Mutating a nanobody against the RS21-C6 protein

The target is a bacterial RS21-C6 protein, with this sequence: MAHLKDKPTLTDLQQYMDAVCKERGWNTNNPLETFLLFSEEIGELAKAIRNHRGLYQEAAKANQKSVSIRQNLEEEFADVLGYILDLANQLDINLEQAFRDKEAVNEKREWS

The binder is a 118-residue nanobody, which starts as: QWQLVESGGGLVQAGGSLRLSCTASGFPVTSEIMGWYRQTAGNEREWVAFIQLYGLINYADSVKGRFTISRDNAKNTVYLQMNSLKPEDTAVYYCATVRKFSPGKNSWGQGTPVTVSS

Here is the predicted structure of the unmutated complex.
């Protein structure tokens, strides 16, 4: 059974997600369908953000409602992150290294 | 309202076969990843098989070669053909929508019990 470390690195999160997916039966790569489902989850996050924005306009009406809205927003961020980790795993992308390499390119001074 | 209704469970001798059916209402079975799970007393539900949106199929190692998942889109129904049944296959079988990262958001049927006698 996969276990998530305390204070995991980005690589630790990718390894954890890969193990969890395999334990749940997701042992065959399907990146195009995974991207389709990821796109749907981005829409759910967008709705959660809109509900959070409405919280600042309507939150005085119910404290219990605002707790539920906050929890849903947190869950949608976690789900979106899960899809990014999963897509990276399916495509053999190390996210930490890719980010470091891209930042190195962005910081590089080009001379022509 | 999304509903899933399983049928086809029962008592069968080892080596026998059963076909489970799961009829969905409120959504097309092609719009969700659909799967079968099973649960024995005192244990958590375990996945058995699922069929993804465009037909990619996954089986648990314990049932591979013996069980076949399929769907009939016109009847909005998912099937689990269970062949060469063993006493270890005794469980309550559940049909579900499968949410990869949010299993708490799965829609579940009420379950259909399967007993395989030796």
């Amino acid at each position: 059974m996969a276990h998530l470390k305390d204070k995991p690195t980005l690589t630790d999160l990718q390894q954890y997600m890969d193990a969890v997916c395999k334990e749940r039966g997701w042992n065959t790569n399907n990146p195009l369908e995974t991207f389709l489902l990821f796109s749907e989850e981005i829409g759910e996050l967008a709705k959660a953000i809109r509900n959070h924005r409405g919280l600042y306009q309507e939150a005085a009406k119910a404290n219990q409602k605002s707790v539920s809205i906050r929890q849903n927003l947190e869950e949608e961020f976690a789900d979106v992150l899960g899809y990014i980790l999963d897509l990276a795993n399916q495509l053999d992308i190390n996210l930490e290294q890719a980010f470091r390499d891209k930042e190195a390119v962005n910081e590089k001074r080009e001379w022509s | 309202q999304w509903q899933l209704v399983e049928s086809g469970g029962g008592l069968v001798q080892a080596g026998g076969s059963l076909r489970l059916s799961c009829t969905a209402s409120g959504f097309p079975v092609t719009s969700e990843i659909m799967g079968w799970y099973r649960q024995t007393a005192g244990n958590e539900r375990e996945w058995v098989a699922f069929i993804q949106l465009y037909g990619l199929i996954n089986y648990a190692d314990s049932v591979k070669g013996r069980f076949t998942i399929s769907r009939d889109n016109a009847k909005n129904t998912v099937y689990l053909q269970m062949n060469s049944l063993k006493p270890e296959d005794t469980a309550v079988y559940y049909c579900a929508t499968v949410r990869k990262f949010s299993p708490g958001k799965n829609s579940w049927g009420q379950g259909t019990p399967v007993t395989v006698s030796s």

The site combines a target loop (G25, W26, N27, T28 and N30) with helices that carry nonpolar residues such as M17 and L37 and many acids, including E33, E40, E41, E76, D79 and D86. Numbering is sequential along each chain and follows no antibody scheme. All structures and binding effects here are computed predictions, not laboratory measurements.

Each trial mutates the reference, meaning the best design so far, and is compared with it. Mutations are always in the binder.

1. How would binding shift if the binder took on L53Y? In CDR2, L53 lies against target E33 and L37, and its backbone hydrogen-bonds to E33. Result: Binding is predicted to weaken greatly. The variant cannot be placed reliably on the target, so it is only a guess that tyrosine is too bulky here.

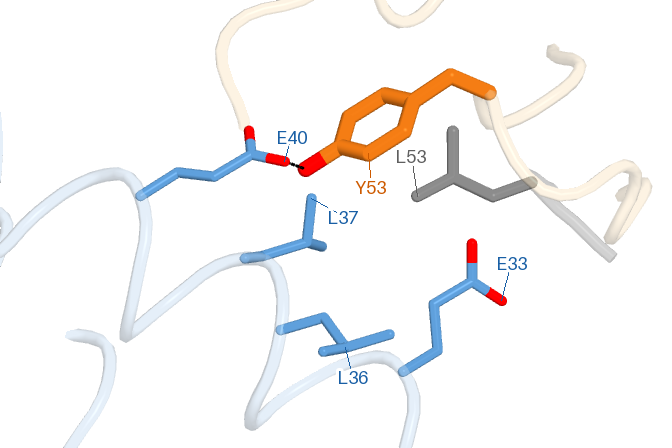
L53Y near target E33, L36, L37 and E40, with the old side chain gray, the new one orange and target residues blue. Dashes in these pictures mark polar contacts in a single prediction; the description keeps to bonds found in a majority of the models.

2. Does F101A+P103Q reduce affinity? In CDR3, F101 rests on target M17, C21, G82, Y83 and D86, while P103 has no lasting contact. Result: Yes, predicted affinity decreases. A101 meets only target D79, and Q103 finds no steady partner. Losing the ring's broad packing is a likely cause, though the mutations are not tested separately.

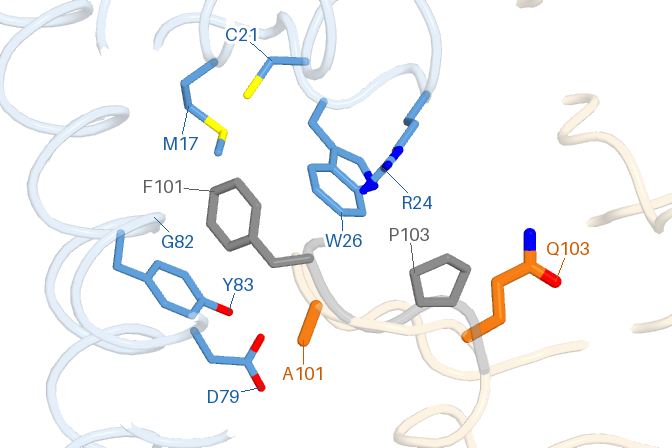
F101A+P103Q with target residues including M17, C21, D79 and Y83.

3. Does the I33N variant gain or lose affinity? I33, in CDR1, leans on target W26. Result: It is predicted to lose affinity. No dependable bound structure emerges, but a polar amide may be a poor substitute for a nonpolar side chain beside tryptophan.

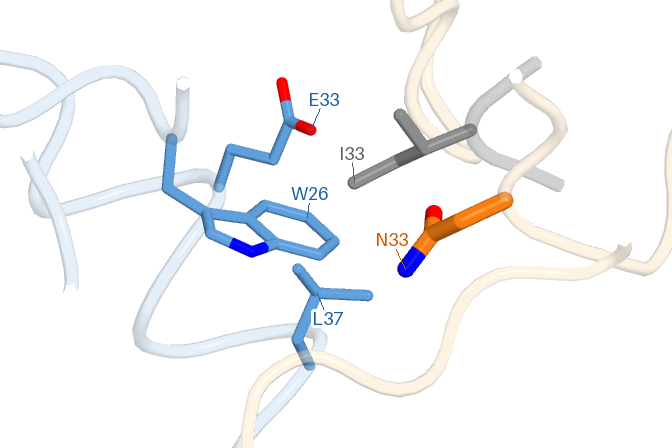
I33N near target W26, E33 and L37.

4. After F50I, does the binder bind more or less avidly? F50, in CDR2, covers target G25 and W26. Result: More avidly, by prediction, and F50I enters the reference. I50 keeps only G25, while binder K100 gains contact with target Y83 and binder L56 eases off target N30. The smaller side chain may let the interface settle more comfortably.

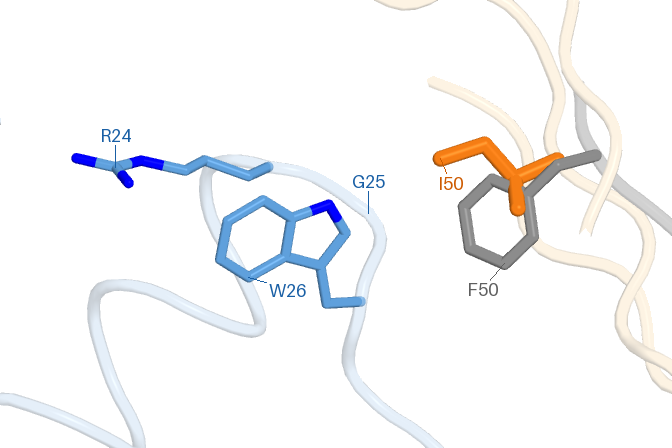
F50I beside target R24, G25 and W26.

5. How would binding shift with L56S? L56, in CDR2, only grazes target T28, N29 and N30. Result: Binding is expected to strengthen, and L56S is carried forward. S56 merely brushes T28, so the contacts do not explain the gain. A small polar residue may better suit the edge of this polar loop.

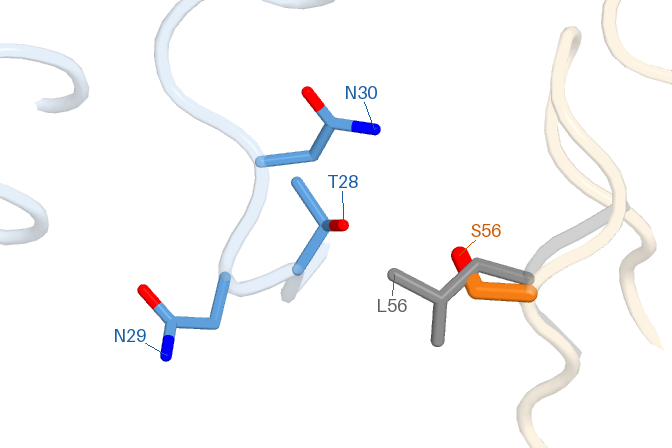
L56S beside target T28, N29 and N30.

6. Does Q52N+F101W reduce affinity? Q52, in CDR2, lightly touches target G25 through T28 and E33, while F101 sits against target M17, C21, W26, G82, Y83 and D86. Result: Yes, computed affinity decreases. N52 meets E33, and W101 adds target V20 and a hydrogen bond to D86. However, binder L53, Y54 and N58 lose contacts with target L37, E33 and N27, respectively. That loosening of CDR2 may outweigh the gains, and either mutation could be responsible.

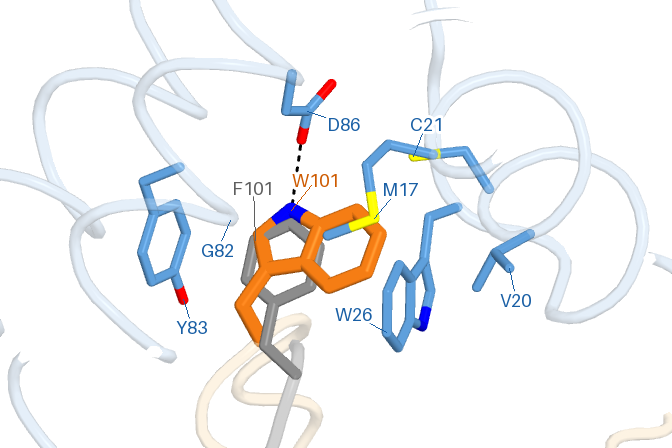
F101W among target residues including M17, V20, W26 and D86.

7. Does the Y54R+S56G variant gain or lose affinity? In CDR2, Y54 rests against target E33 and S56 skims target T28. Result: It loses affinity in the model. The R54 backbone hydrogen-bonds to E33, and G56 has no stable contact. The contacts offer no clear cause, though glycine may make the loop too flexible.

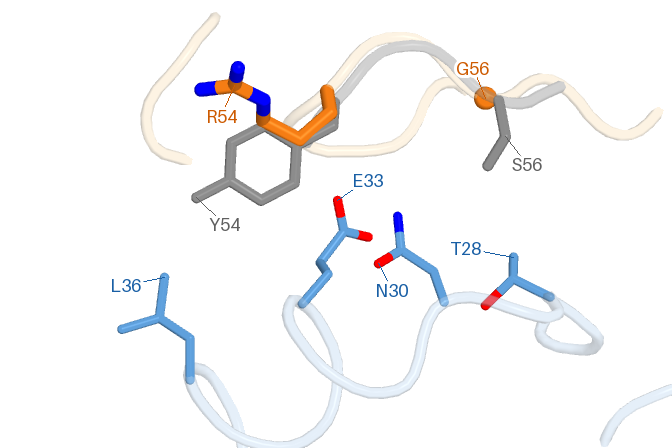
Y54R+S56G near target T28, N30, E33 and L36.

8. After E32R+Q52F, is binding more or less avid? E32, in CDR1, has no steady partner, and Q52 only grazes the target loop and E33. Result: Predicted binding is more avid, and both mutations join the reference. R32 forms a salt bridge with target E40, while F52 fits against target W26, T28 and E33. Reversing a charge near an acid and adding a ring beside tryptophan could both help, but their shares are unknown.

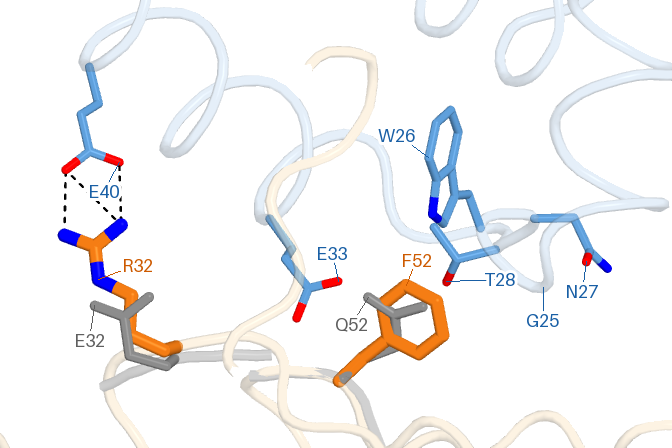
E32R+Q52F with target residues including W26, T28, E33 and E40.

9. How would binding shift with N58Y? N58, in CDR2, hydrogen-bonds to the backbone of target G25 and N27 and to the N27 side chain. Result: Binding is predicted to weaken sharply. Y58 lies on N27 and T28 but keeps only the hydrogen bond to the N27 backbone. The long ring probably cannot reproduce the compact amide's bonding geometry.

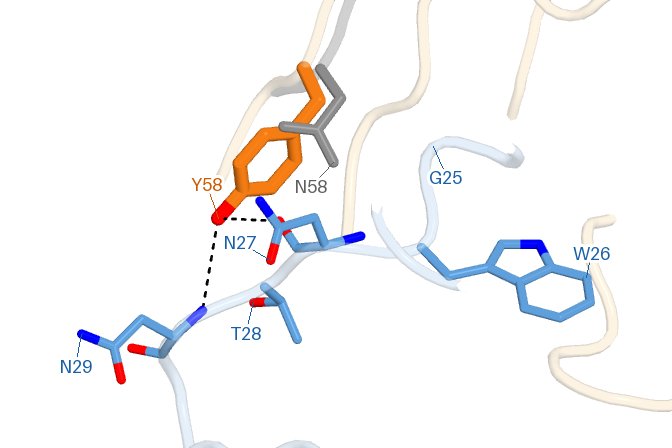
N58Y against target G25 through N29.

10. Does Y54L reduce affinity? Y54 contacts target E33 and hydrogen-bonds to it through the binder backbone. Result: No, predicted affinity is about steady, and the reference keeps Y54. L54 preserves both interactions, which suggests that neither needs the aromatic ring.

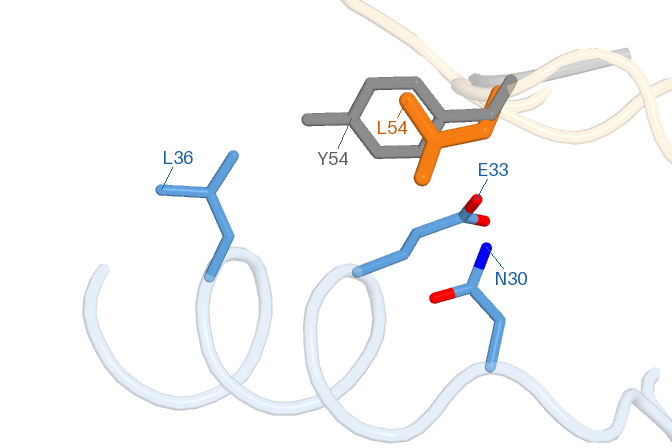
Y54L near target N30, E33 and L36.

11. Does the F101H variant gain or lose affinity? F101 nestles among target M17, C21, W26, D79, G82, Y83 and D86. Result: Neither; computed affinity is about the same, and F101 stays. H101 lets go of C21 and D79 but hydrogen-bonds to D86. That polar bond may offset the smaller ring's reduced packing.

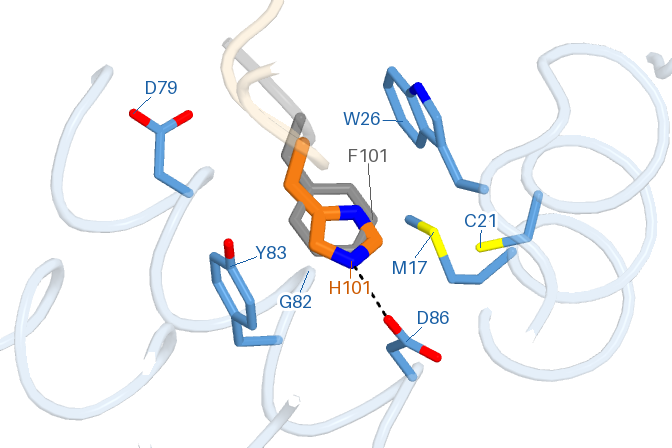
F101H among target residues including M17, W26, Y83 and D86.

12. After L53I, does the binder bind more or less avidly? L53 touches target E33 and L37, with its backbone bonded to E33. Result: Apparently neither; modelled binding looks unchanged, and L53 stays. I53 holds the same contacts, probably because it matches leucine in size and nonpolar character.

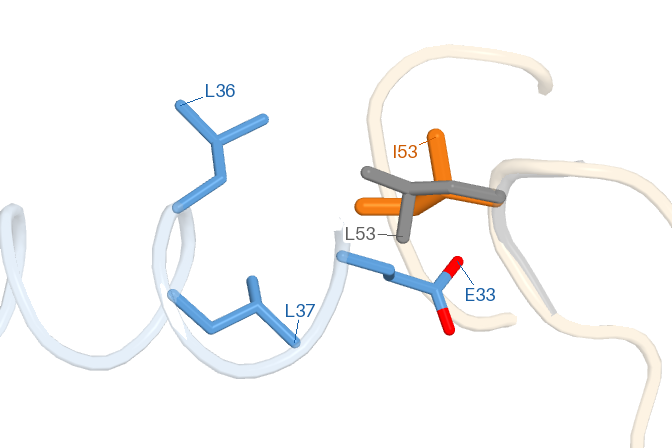
L53I beside target E33, L36 and L37.

13. How would binding shift with F52I? F52 presses against target W26, T28 and E33. Result: Binding is expected to weaken greatly. I52 keeps T28 and E33 but loses W26. Binder L53 also releases E33, and binder N58 loses its bond to the target N27 backbone. The ring appears both to reach W26 and to keep CDR2 in position.

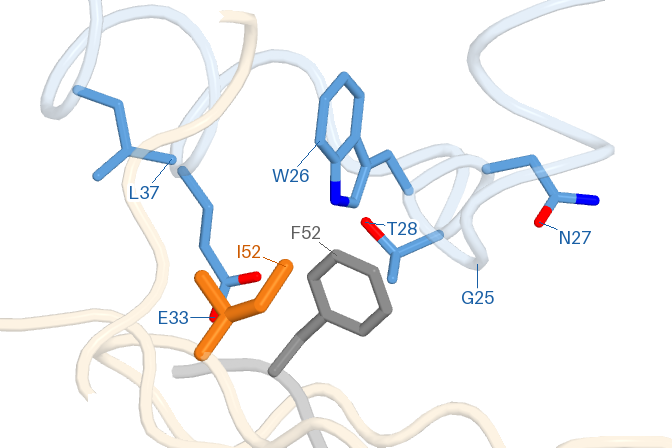
F52I with target residues including W26, T28 and E33.

14. Does N58L reduce affinity? N58 hydrogen-bonds to target G25 and N27. Result: Yes, predicted affinity falls steeply. L58 still touches both residues, but the hydrogen bonds vanish. Since leucine is close to asparagine in size, the polar amide seems to be what matters.

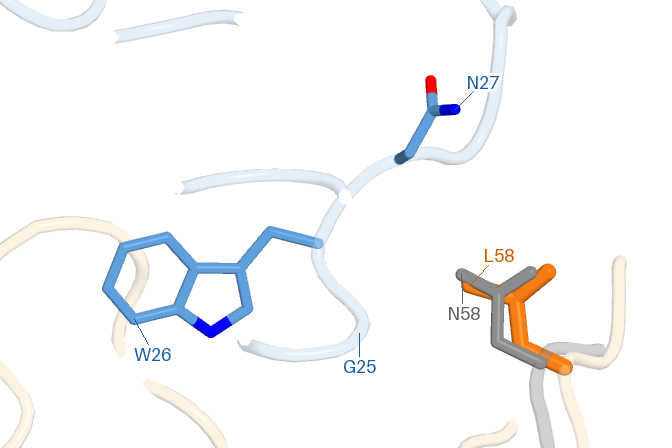
N58L beside target G25, W26 and N27.

15. Does the V98I variant gain or lose affinity? V98, in CDR3, just reaches target W26. Result: Neither; predicted affinity is essentially unchanged, and V98 stays. I98 makes fuller contact with W26, but binder P103 loses its own contact there, so the effects may cancel.

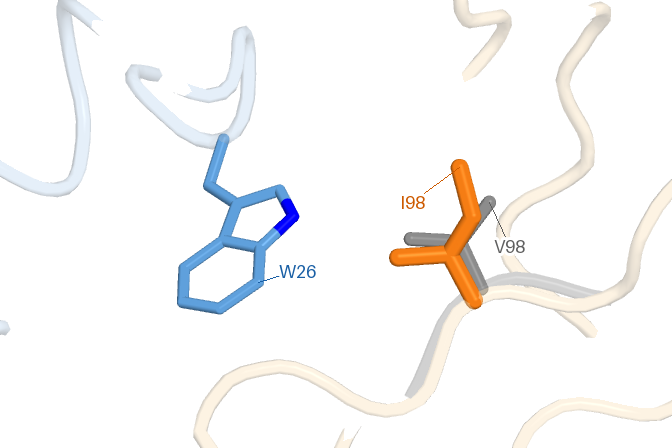
V98I next to target W26.

16. After L53D, is binding more or less avid? L53 lies against target E33 and L37 and bonds to E33 through its backbone. Result: Less avid, by prediction. D53 gives up these contacts and sits near target E40. Repulsion between the acids probably compounds the lost packing.

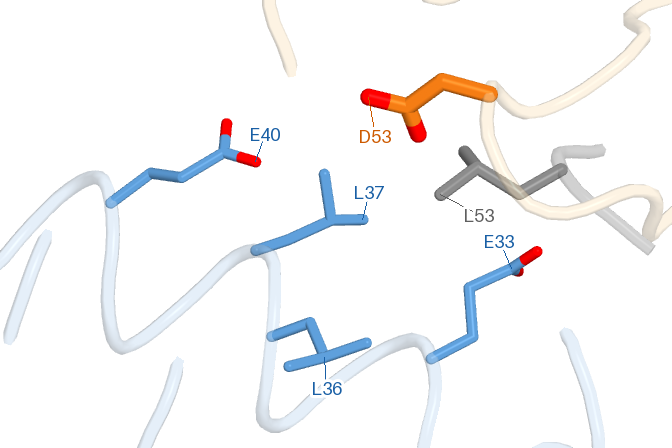
L53D near target E33, L36, L37 and E40.

17. How would binding shift with N58D? N58 bonds to the target backbone at G25 and N27. Result: Binding is predicted to become far weaker. D58 only skims target G25 through T28. Aspartate has nearly the same shape, but its charged side chain cannot donate a hydrogen bond, which this site likely requires.

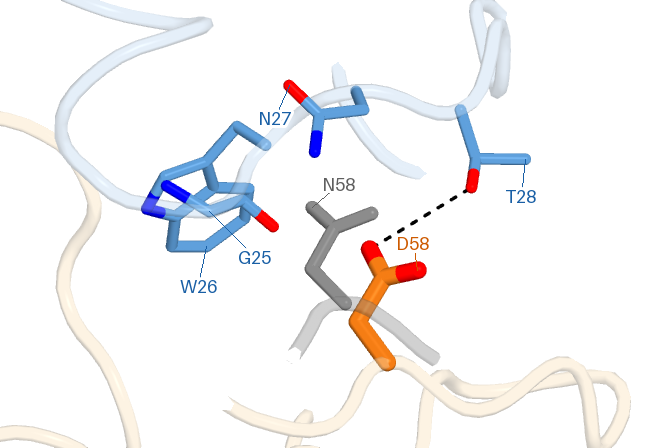
N58D beside target G25, W26, N27 and T28.

18. Does L53D+V98T reduce affinity? L53 contacts target E33 and L37, and V98 brushes target W26. Result: Yes, computed affinity drops greatly. D53 keeps L37 but lies near the like charge of target E40, T98 has no lasting contact, and binder N58 loses its bond to the target N27 backbone. The drop exceeds that of L53D alone, suggesting that polar threonine adds a cost in this setting.

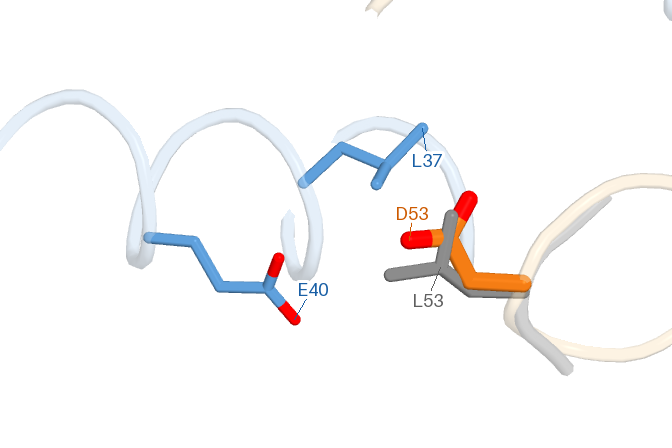
L53D near target L37 and E40, with the old binder overlaid on the new pose.

19. Does the R99G variant gain or lose affinity? R99, in CDR3, forms a salt bridge with target E41. Result: It is predicted to lose a great deal of affinity. G99 only grazes target W26, and binder N58, K100 and F101 lose contacts with target N27, W26 and C21, respectively. Beyond removing the charge pair, glycine may loosen CDR3.

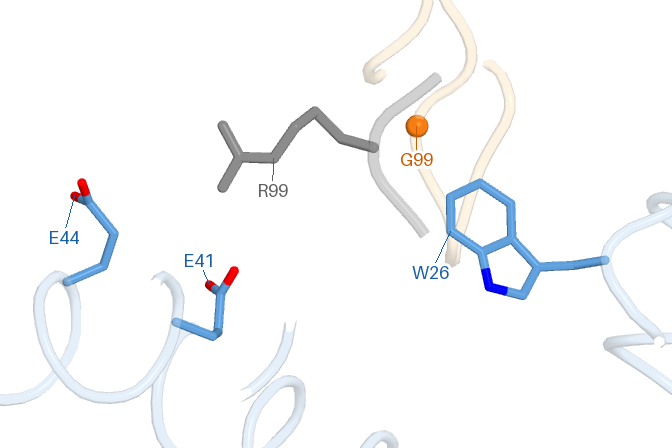
R99G near target W26, E41 and E44.

The best design overall is the reference from trial 8, carrying E32R+F50I+Q52F+L56S. It has a confidently modelled interface and is predicted to bind far better than the start.

Its sequence is: QWQLVESGGGLVQAGGSLRLSCTASGFPVTSRIMGWYRQTAGNEREWVAIIFLYGSINYADSVKGRFTISRDNAKNTVYLQMNSLKPEDTAVYYCATVRKFSPGKNSWGQGTPVTVSS

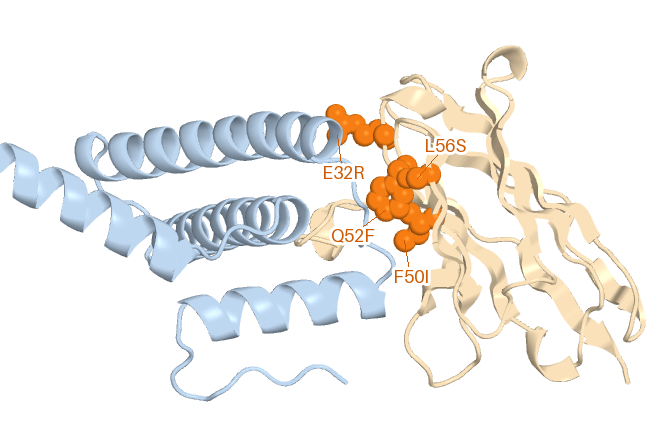
The final complex, with the target pale blue, the binder pale orange and the side chains that differ from the start as orange spheres.

What does this target want from a binder? Along the target loop, the predictions favor asparagine at binder position 58 to hydrogen-bond with G25 and N27, and phenylalanine at 52 to reach W26. Nearby on the binder, they prefer the smaller I50 and S56, a nonpolar I33, and leucine or isoleucine at 53, while 54 accepts tyrosine or leucine. In CDR3, valine or isoleucine serves at 98, and phenylalanine or histidine at 101 suits the patch around target M17 and Y83.

Facing the acidic helices, the predictions favor positive charge, most clearly binder R99 opposite target E41. Binder R32, K100 and K105 also form salt bridges, and framework W47 holds target E23 through G25, though none of these is tested alone. The predictions argue against replacing N58 even with a similar shape, removing the ring at 52, placing tyrosine or aspartate at 53, and using asparagine at 33 or glycine at 99.